# Mutating a minibinder against a bacterial helix-turn-helix domain

The binder covers a mostly helical surface on its target, a bacterial DNA-binding protein with a helix-turn-helix (HTH) domain. Alanines line the middle of this surface, leucines lie toward both ends, and charged side chains border it.

Target sequence: MVRELRGVIRAMARSSDRPREERRPSLREIAGRAAAEAERQAIRLALQATRGNKSEAARLLRVDYKTLHVKIKQFGISAEQFRQS

Starting minibinder, 92 residues: SIVREQLDPLLGKVARIFATSPDWKEKAAILKSLVEFLKENYTGDVDDVEKLANEVADLAQSDPITPAIQVEIMAKQAEFFRKAVEWIDKNL

Backbone model:
Amino acid sequence: MVRELRGVIRAMARSSDRPREERRPSLREIAGRAAAEAERQAIRLALQATRGNKSEAARLLRVDYKTLHVKIKQFGISAEQFRQS
Amino acid sequence: SIVREQLDPLLGKVARIFATSPDWKEKAAILKSLVEFLKENYTGDVDDVEKLANEVADLAQSDPITPAIQVEIMAKQAEFFRKAVEWIDKNL
């Protein structure tokens, strides 16, 4: 949800002196976070569409299984939550 | 520079719309807006990001937008932002 991403971006942008939360995120940080969020949602959508089947999700995402496995762990996604759906 | 100060809020808006909008066409349009801003204000090559923005826009015109198409749109949008990071590193 953008409110969560917006909140993080806003807090960083407000941290001009780090303990006081007024610093603005750099352009690179904004773009990098957008990339990560879009990728996270792509993985979630693929797992939803395949009811948690990682091999099928990897094929849908057009990535190899090992890459998907690493990214699922990196993003903290549980494929289990998509089974029974 | 003033142009760079305008780019910060635009990227924030792009990221915000991308994360919250239920409208696949709006998500596609905001990527194109970013590409047009870069083309108007910088001489750096934007071909990679422009191609991705156009591909997303084409997919967003699908009827219906199936789950497979949704996955493809989101994956291309992730790549768009990764290419945007590369562009920023090279040109700014």

Helix 1 of the binder lies against target Leu27, Ile30 and Ala38, while helix 4 runs along the target from Leu27 to Ala46 and also reaches Leu60, Leu61 and Arg62. All structures and binding effects described here come from computation, not measurement.

## Trial 1: Val71→Leu + Leu92→Lys

Binder Val71, in helix 4, nestles among target Leu45, Ala46, Leu60 and Leu61, and the terminal Leu92 grazes target Leu27. The double variant is predicted to bind far less tightly than the starting design and is set aside. No reliable bound structure emerges. A leucine may crowd the space that valine fills, although the two mutations cannot be judged separately.

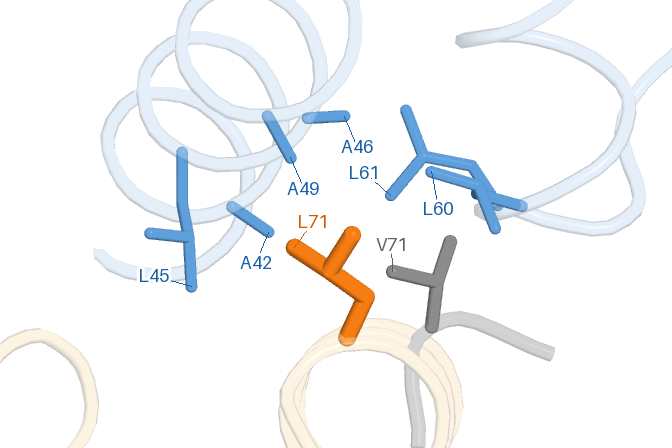
Val71→Leu near target Leu45, Ala46, Leu60 and Leu61, with the old side chain gray, the new one orange and target residues blue. Dashes in these pictures mark polar contacts in a single prediction; the text counts only contacts that most of the models share.

## Trial 2: Met74→Leu

Binder Met74, in helix 4, contacts target Ala38, Gln41, Ala42 and Leu45. It would seem that Met74→Leu leaves predicted affinity far lower, so the starting design stands. The leucine retains Gln41 and Ala42, but the binder shifts: its Phe18 leaves target Ala38, and its Lys13 and Phe37 meet target Met12 and Ala13. The starting interface may be too loosely held to absorb this change of shape.

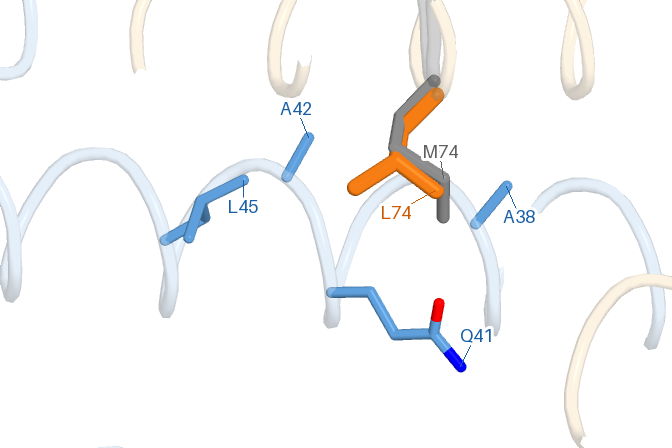
Met74→Leu near target Ala38, Gln41, Ala42 and Leu45, with the old binder superimposed on the new pose.

## Trial 3: Asp8→His

Binder Asp8, in helix 1, rests against target Leu27. Compared with the starting design, Asp8→His produces far tighter predicted binding, and the mutation is carried forward.

The histidine lies against target Arg24, Leu27 and Ile30 and forms hydrogen bonds to Arg24 and the backbone of Pro25. Its ring probably suits this mixed patch because it can cover nonpolar atoms and still reach polar partners, without placing a negative charge against leucine.

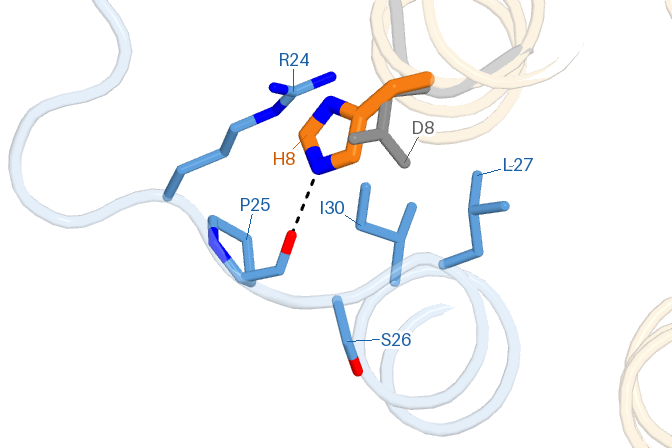
Asp8→His near target Arg24, Pro25, Leu27 and Ile30, with the old binder superimposed on the new pose.

## Trial 4: Met74→Leu with His8 present

In the His8 design, binder Met74 touches target Gln41, Ala42 and Leu45. The Met74→Leu variant is predicted to bind about as tightly as the best design so far, and methionine stays. Leucine preserves these contacts, and binder Gln70 settles against target Leu45. The contrast with trial 2 suggests that His8 steadies the complex: the cost of a mutation can depend on the rest of the interface.

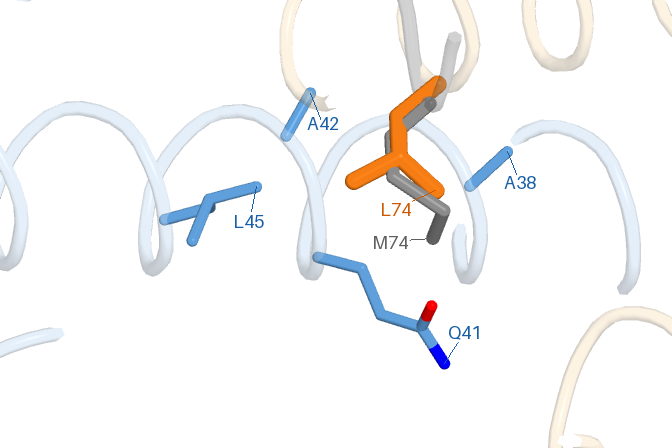
Met74→Leu beside target Ala38, Gln41, Ala42 and Leu45.

## Trial 5: Asp23→Trp + Glu26→Leu

Binder Asp23, in a loop, and Glu26, in helix 2, make no lasting contact with the target. This pair appears to leave computed affinity far lower and is dropped. The binder can no longer be placed with confidence. Replacing two acidic residues with hydrophobic ones might disturb its fold or encourage competing orientations.

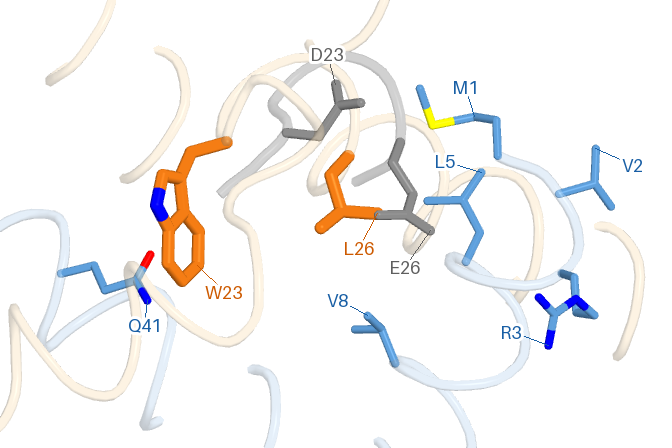
Asp23→Trp + Glu26→Leu with target Met1, Val2, Arg3, Leu5, Val8 and Gln41.

## Trial 6: Gln6→Met

Binder Gln6, in helix 1, has no regular partner on the target. Compared with the best design so far, Gln6→Met produces roughly equivalent predicted binding and is not retained. The methionine also stays clear, which probably explains the tolerance. A hydrogen bond appears between the backbone of binder Ala19 and target Gln41, without evident benefit.

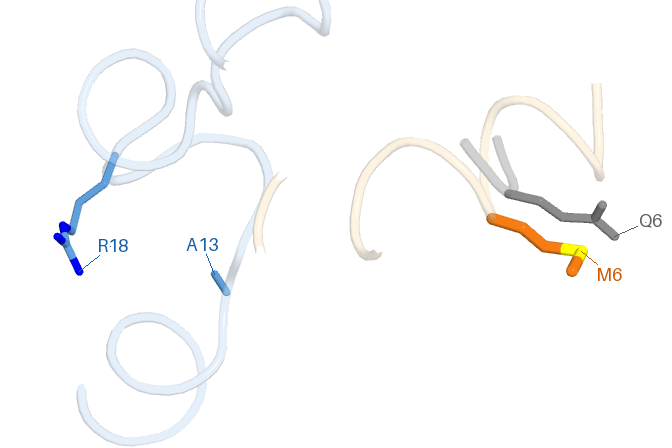
Gln6→Met with target Ala13 and Arg18.

## Trial 7: Ala15→Leu + Phe81→Arg

Binder Ala15, in helix 1, brushes target Ile30 and Ala34, while Phe81, in helix 4, covers target Ala34 and Ala35. The variant is predicted to bind far less tightly than the best design so far and is rejected. Its position on the target is uncertain. Alanines offer an arginine no compensating charge, and leucine may be too bulky at position 15; either could be responsible.

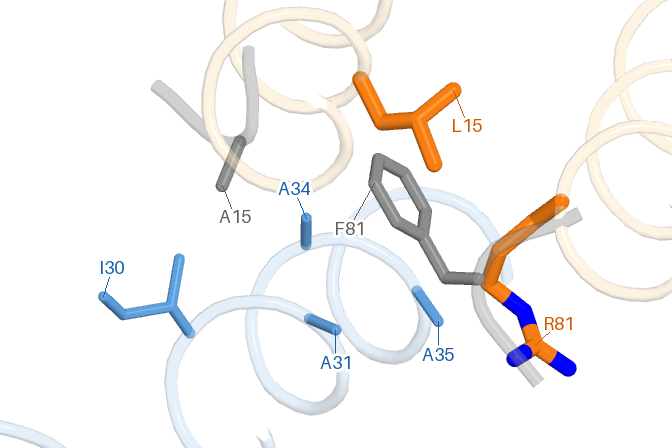
Ala15→Leu + Phe81→Arg near target Ile30, Ala31, Ala34 and Ala35.

## Trial 8: Lys13→Ile + Asp89→Glu

Binder Lys13, in helix 1, lacks a persistent target contact, whereas Asp89, in helix 4, forms a salt bridge with target Arg28. It would seem that the pair leaves predicted affinity far lower, and neither mutation is kept. There is no dependable complex to inspect. Glutamate conserves the charge but may misalign the bridge, or the loss of lysine may matter.

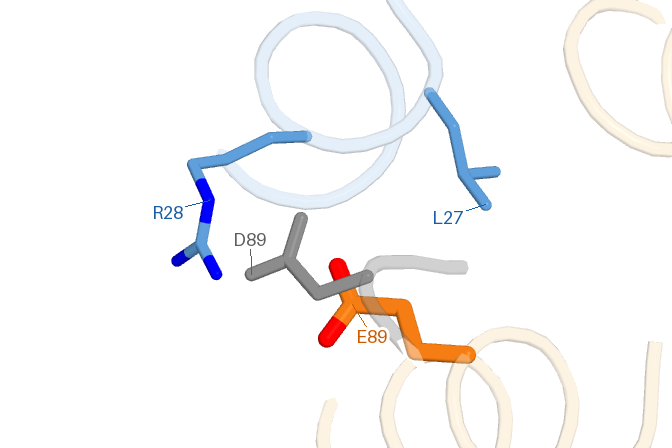
Asp89→Glu near target Leu27 and Arg28.

## Trial 9: Glu26→Leu + Phe81→Leu

Binder Glu26 has no steady partner on the target, and Phe81 lies over target Ala34 and Ala35. Against the best design so far, the two leucines produce far looser modelled binding and are discarded. No clear binding mode results. Leucine may cover the alanines less well than a flat ring, but Glu26→Leu also features in trial 5 and could account for the loss.

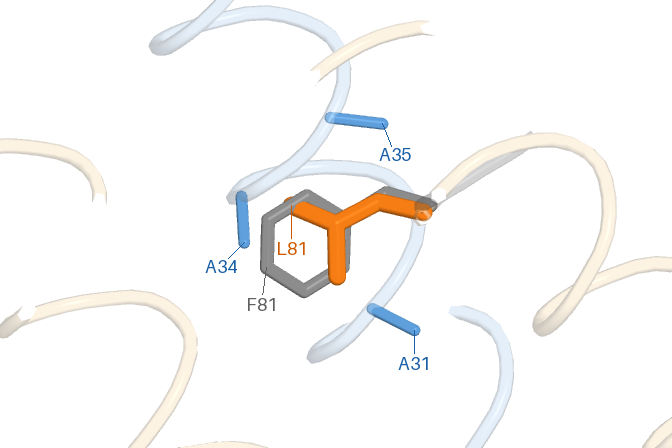
Phe81→Leu near target Ala31, Ala34 and Ala35.

## Trial 10: Leu10→Phe

Binder Leu10, in helix 1, does not consistently touch the target. The Leu10→Phe variant is expected to bind about as tightly as the best design so far, so leucine remains. The ring finds no lasting contact either, and its extra hydrophobic surface presumably goes unused.

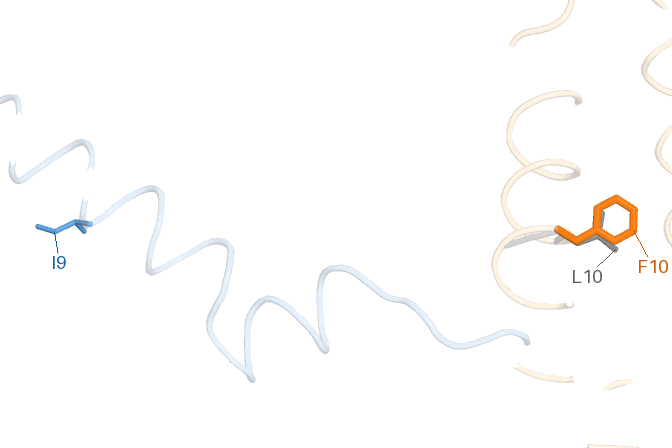
Leu10→Phe with target Ile9.

## Trial 11: Trp24→Asn + Ala68→Tyr

Binder Trp24, in helix 2, leans on target Leu45, and Ala68, in helix 4, just reaches target Leu60. These mutations appear to leave predicted affinity far lower and are not adopted. The tyrosine fits against Leu60, but the asparagine loses hold of the target. Binder His8 also loses its hydrogen bond to target Arg24, and Phe18 its contact with target Ala38. Losing the tryptophan or accommodating the tyrosine may unsettle the wider interface.

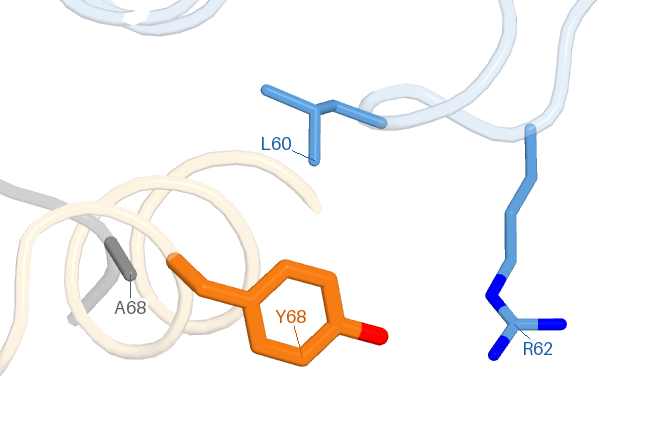
Ala68→Tyr near target Leu60 and Arg62.

## Trial 12: Leu7→Tyr + His8→Tyr

In binder helix 1, Leu7 touches target Leu27, and His8 engages target Arg24, Pro25, Leu27 and Ile30. Compared with the best design so far, the two tyrosines produce far looser predicted binding and are dropped. The binder moves: Tyr7 meets target Ile30, Tyr8 only skims it, and Leu11 reaches target Met12. The histidine's hydrogen bonds are gone, and one or both larger rings probably fit poorly around Leu27.

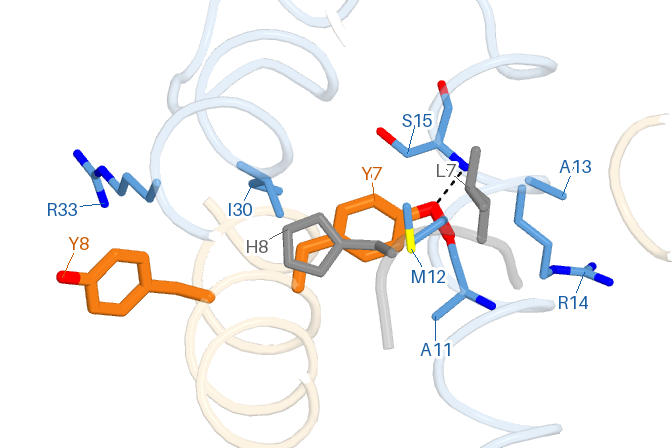
Leu7→Tyr + His8→Tyr with target Met12, Ile30 and Arg33, the old binder superimposed on the new pose.

## Trial 13: Gln70→Ile + Ala84→Ser

In binder helix 4, Gln70 lightly touches target Leu45, and Ala84 grazes target Ala31. The variant is predicted to bind far less tightly than the best design so far and is set aside.

Ile70 presses against Leu45, and Ser84 still grazes Ala31. Binder Leu11 gains contact with Ala31, while Lys27 and the Phe18 backbone form hydrogen bonds to target Gln41. These gains do not explain the result. One possibility is that serine, more polar and a poorer helix former than alanine, destabilizes helix 4.

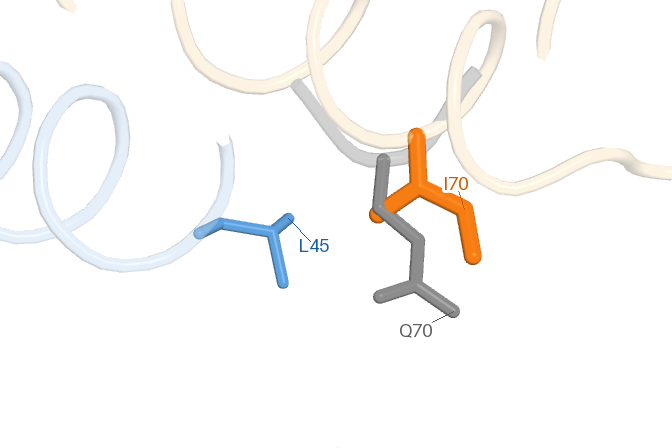
Gln70→Ile beside target Leu45.

## Trial 14: Glu5→Asp

Binder Glu5, in helix 1, forms a salt bridge with target Arg24. It would seem that Glu5→Asp leaves computed affinity about where it was, and glutamate stays. The shorter side chain loses the bridge, which suggests that this ion pair contributes little, as is common where water competes for the charges.

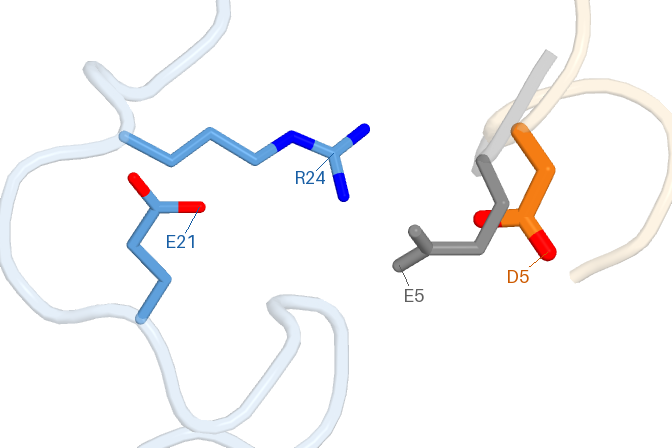
Glu5→Asp with target Glu21 and Arg24.

## Trial 15: Phe37→Val

Binder Phe37, in helix 2, makes no sustained target contact. Relative to the best design so far, Phe37→Val produces far looser predicted binding and is rejected. The valine brushes target Ile9, and binder Ile2 meets target Ala13. Meanwhile, binder His8 loses its hydrogen bond to target Pro25, and Leu11 and Ile88 part from target Leu27 and Arg28, respectively. The phenylalanine may support the helix packing that positions these residues.

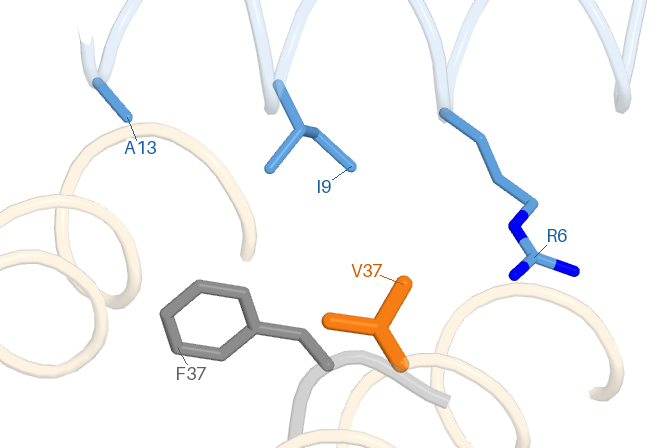
Phe37→Val with target Arg6, Ile9 and Ala13.

## Trial 16: Glu26→Trp

Binder Glu26, in helix 2 and without a steady target contact, now changes alone. The Glu26→Trp variant is predicted to bind far less tightly than the best design so far and is not kept. It yields no trustworthy complex, so contacts cannot explain the loss. Together with trials 5 and 9, it suggests that this position tolerates hydrophobic replacements poorly.

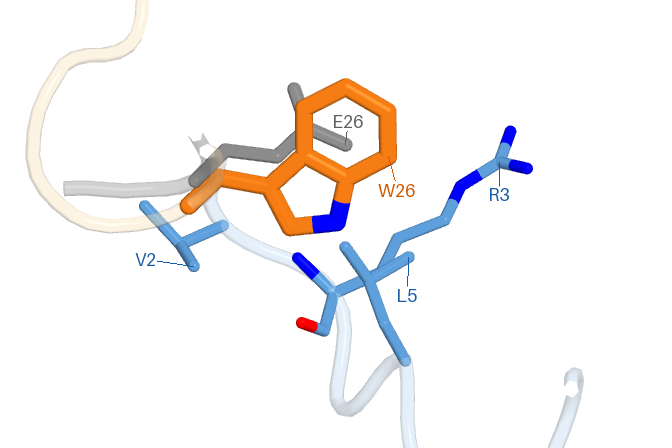
Glu26→Trp with target Val2, Arg3 and Leu5, the variant superimposed on the earlier design's pose.

## Trial 17: Phe18→Ala + Ala75→Met

Binder Phe18, in helix 1, contacts target Glu37 and Ala38, and Ala75, in helix 4, just reaches target Ala42. It would seem that this pair leaves predicted affinity higher, and both mutations are carried forward.

Ala18 makes no lasting contact, but Met75 lies against target Ala42 and Leu61. Binder Met74 and Gln77 now cover target Ala38, and the Ala19 backbone forms a hydrogen bond to target Gln41. In exchange, His8 loses its hydrogen bond to target Arg24, and Met74 leaves target Leu45. The flexible methionine plausibly fills hydrophobic space beyond alanine's reach, while removing the ring may let helix 4 settle. Neither mutation is tested alone, so the credit belongs to the pair.

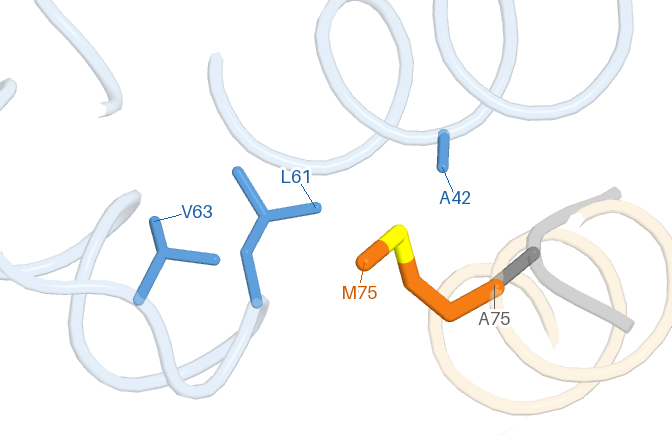
Ala75→Met near target Ala42, Leu61 and Val63.

## Trial 18: Leu10→Tyr

Binder Leu10, in helix 1, still has no regular target partner. Compared with the best design so far, Leu10→Tyr produces about equivalent modelled binding and is not retained. Like phenylalanine earlier, tyrosine forms no stable contact, probably because this position lies outside the interface.

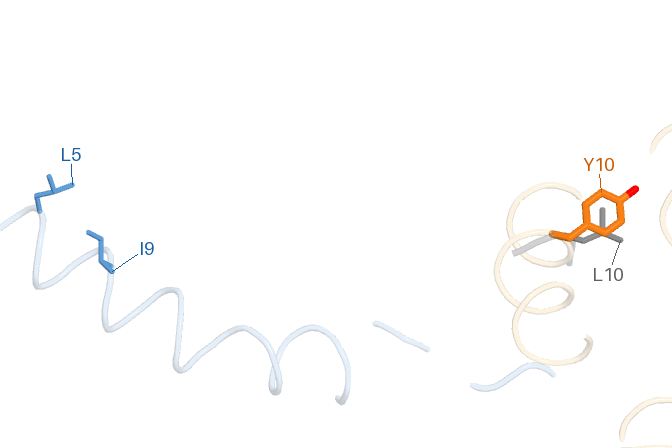
Leu10→Tyr with target Leu5 and Ile9.

## Asp8→His + Phe18→Ala + Ala75→Met

The best design overall carries these three mutations. It is predicted to bind far more tightly than the starting design, and its interface is modelled with confidence.

Final sequence: SIVREQLHPLLGKVARIAATSPDWKEKAAILKSLVEFLKENYTGDVDDVEKLANEVADLAQSDPITPAIQVEIMMKQAEFFRKAVEWIDKNL

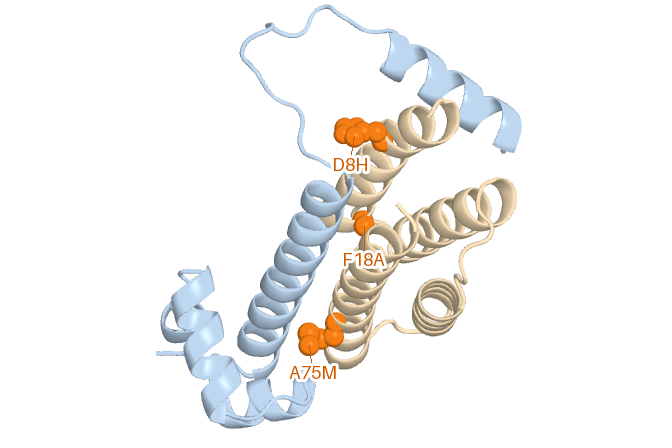
The whole final complex, with the target pale blue, the binder pale orange and the side chains of His8, Ala18 and Met75 as orange spheres.

## What this target wants from a binder

The predictions favor hydrophobic cover from two binder helices, with polar contacts at the edges. On helix 1, Leu7 and Leu11 lie against target Leu27, and histidine at position 8 combines packing with a hydrogen bond to the target's Pro25 backbone. On helix 4, compact Val71 sits among the target's leucines, Met74 (or leucine, given His8) covers target Ala42, and Met75, favored together with Ala18, reaches target Leu61. Binder Ala78, Phe81 and Val85 follow the target's alanine strip, while Arg82 and Asp89 pair with target Glu39 and Arg28. Support for Val71, Phe81 and Asp89 comes only from paired mutations, and positions 11, 78, 82 and 85 are untested.

The predictions disfavor tyrosines at binder positions 7 and 8 together, hydrophobic replacements for Glu26, and shrinking Phe37 to valine. They also favor keeping Trp24 with Ala68, and Gln70 with Ala84. Positions 5, 6 and 10 tolerate the substitutions tried, but Glu26 and Phe37 show that a residue can matter to predicted binding without steadily touching the target.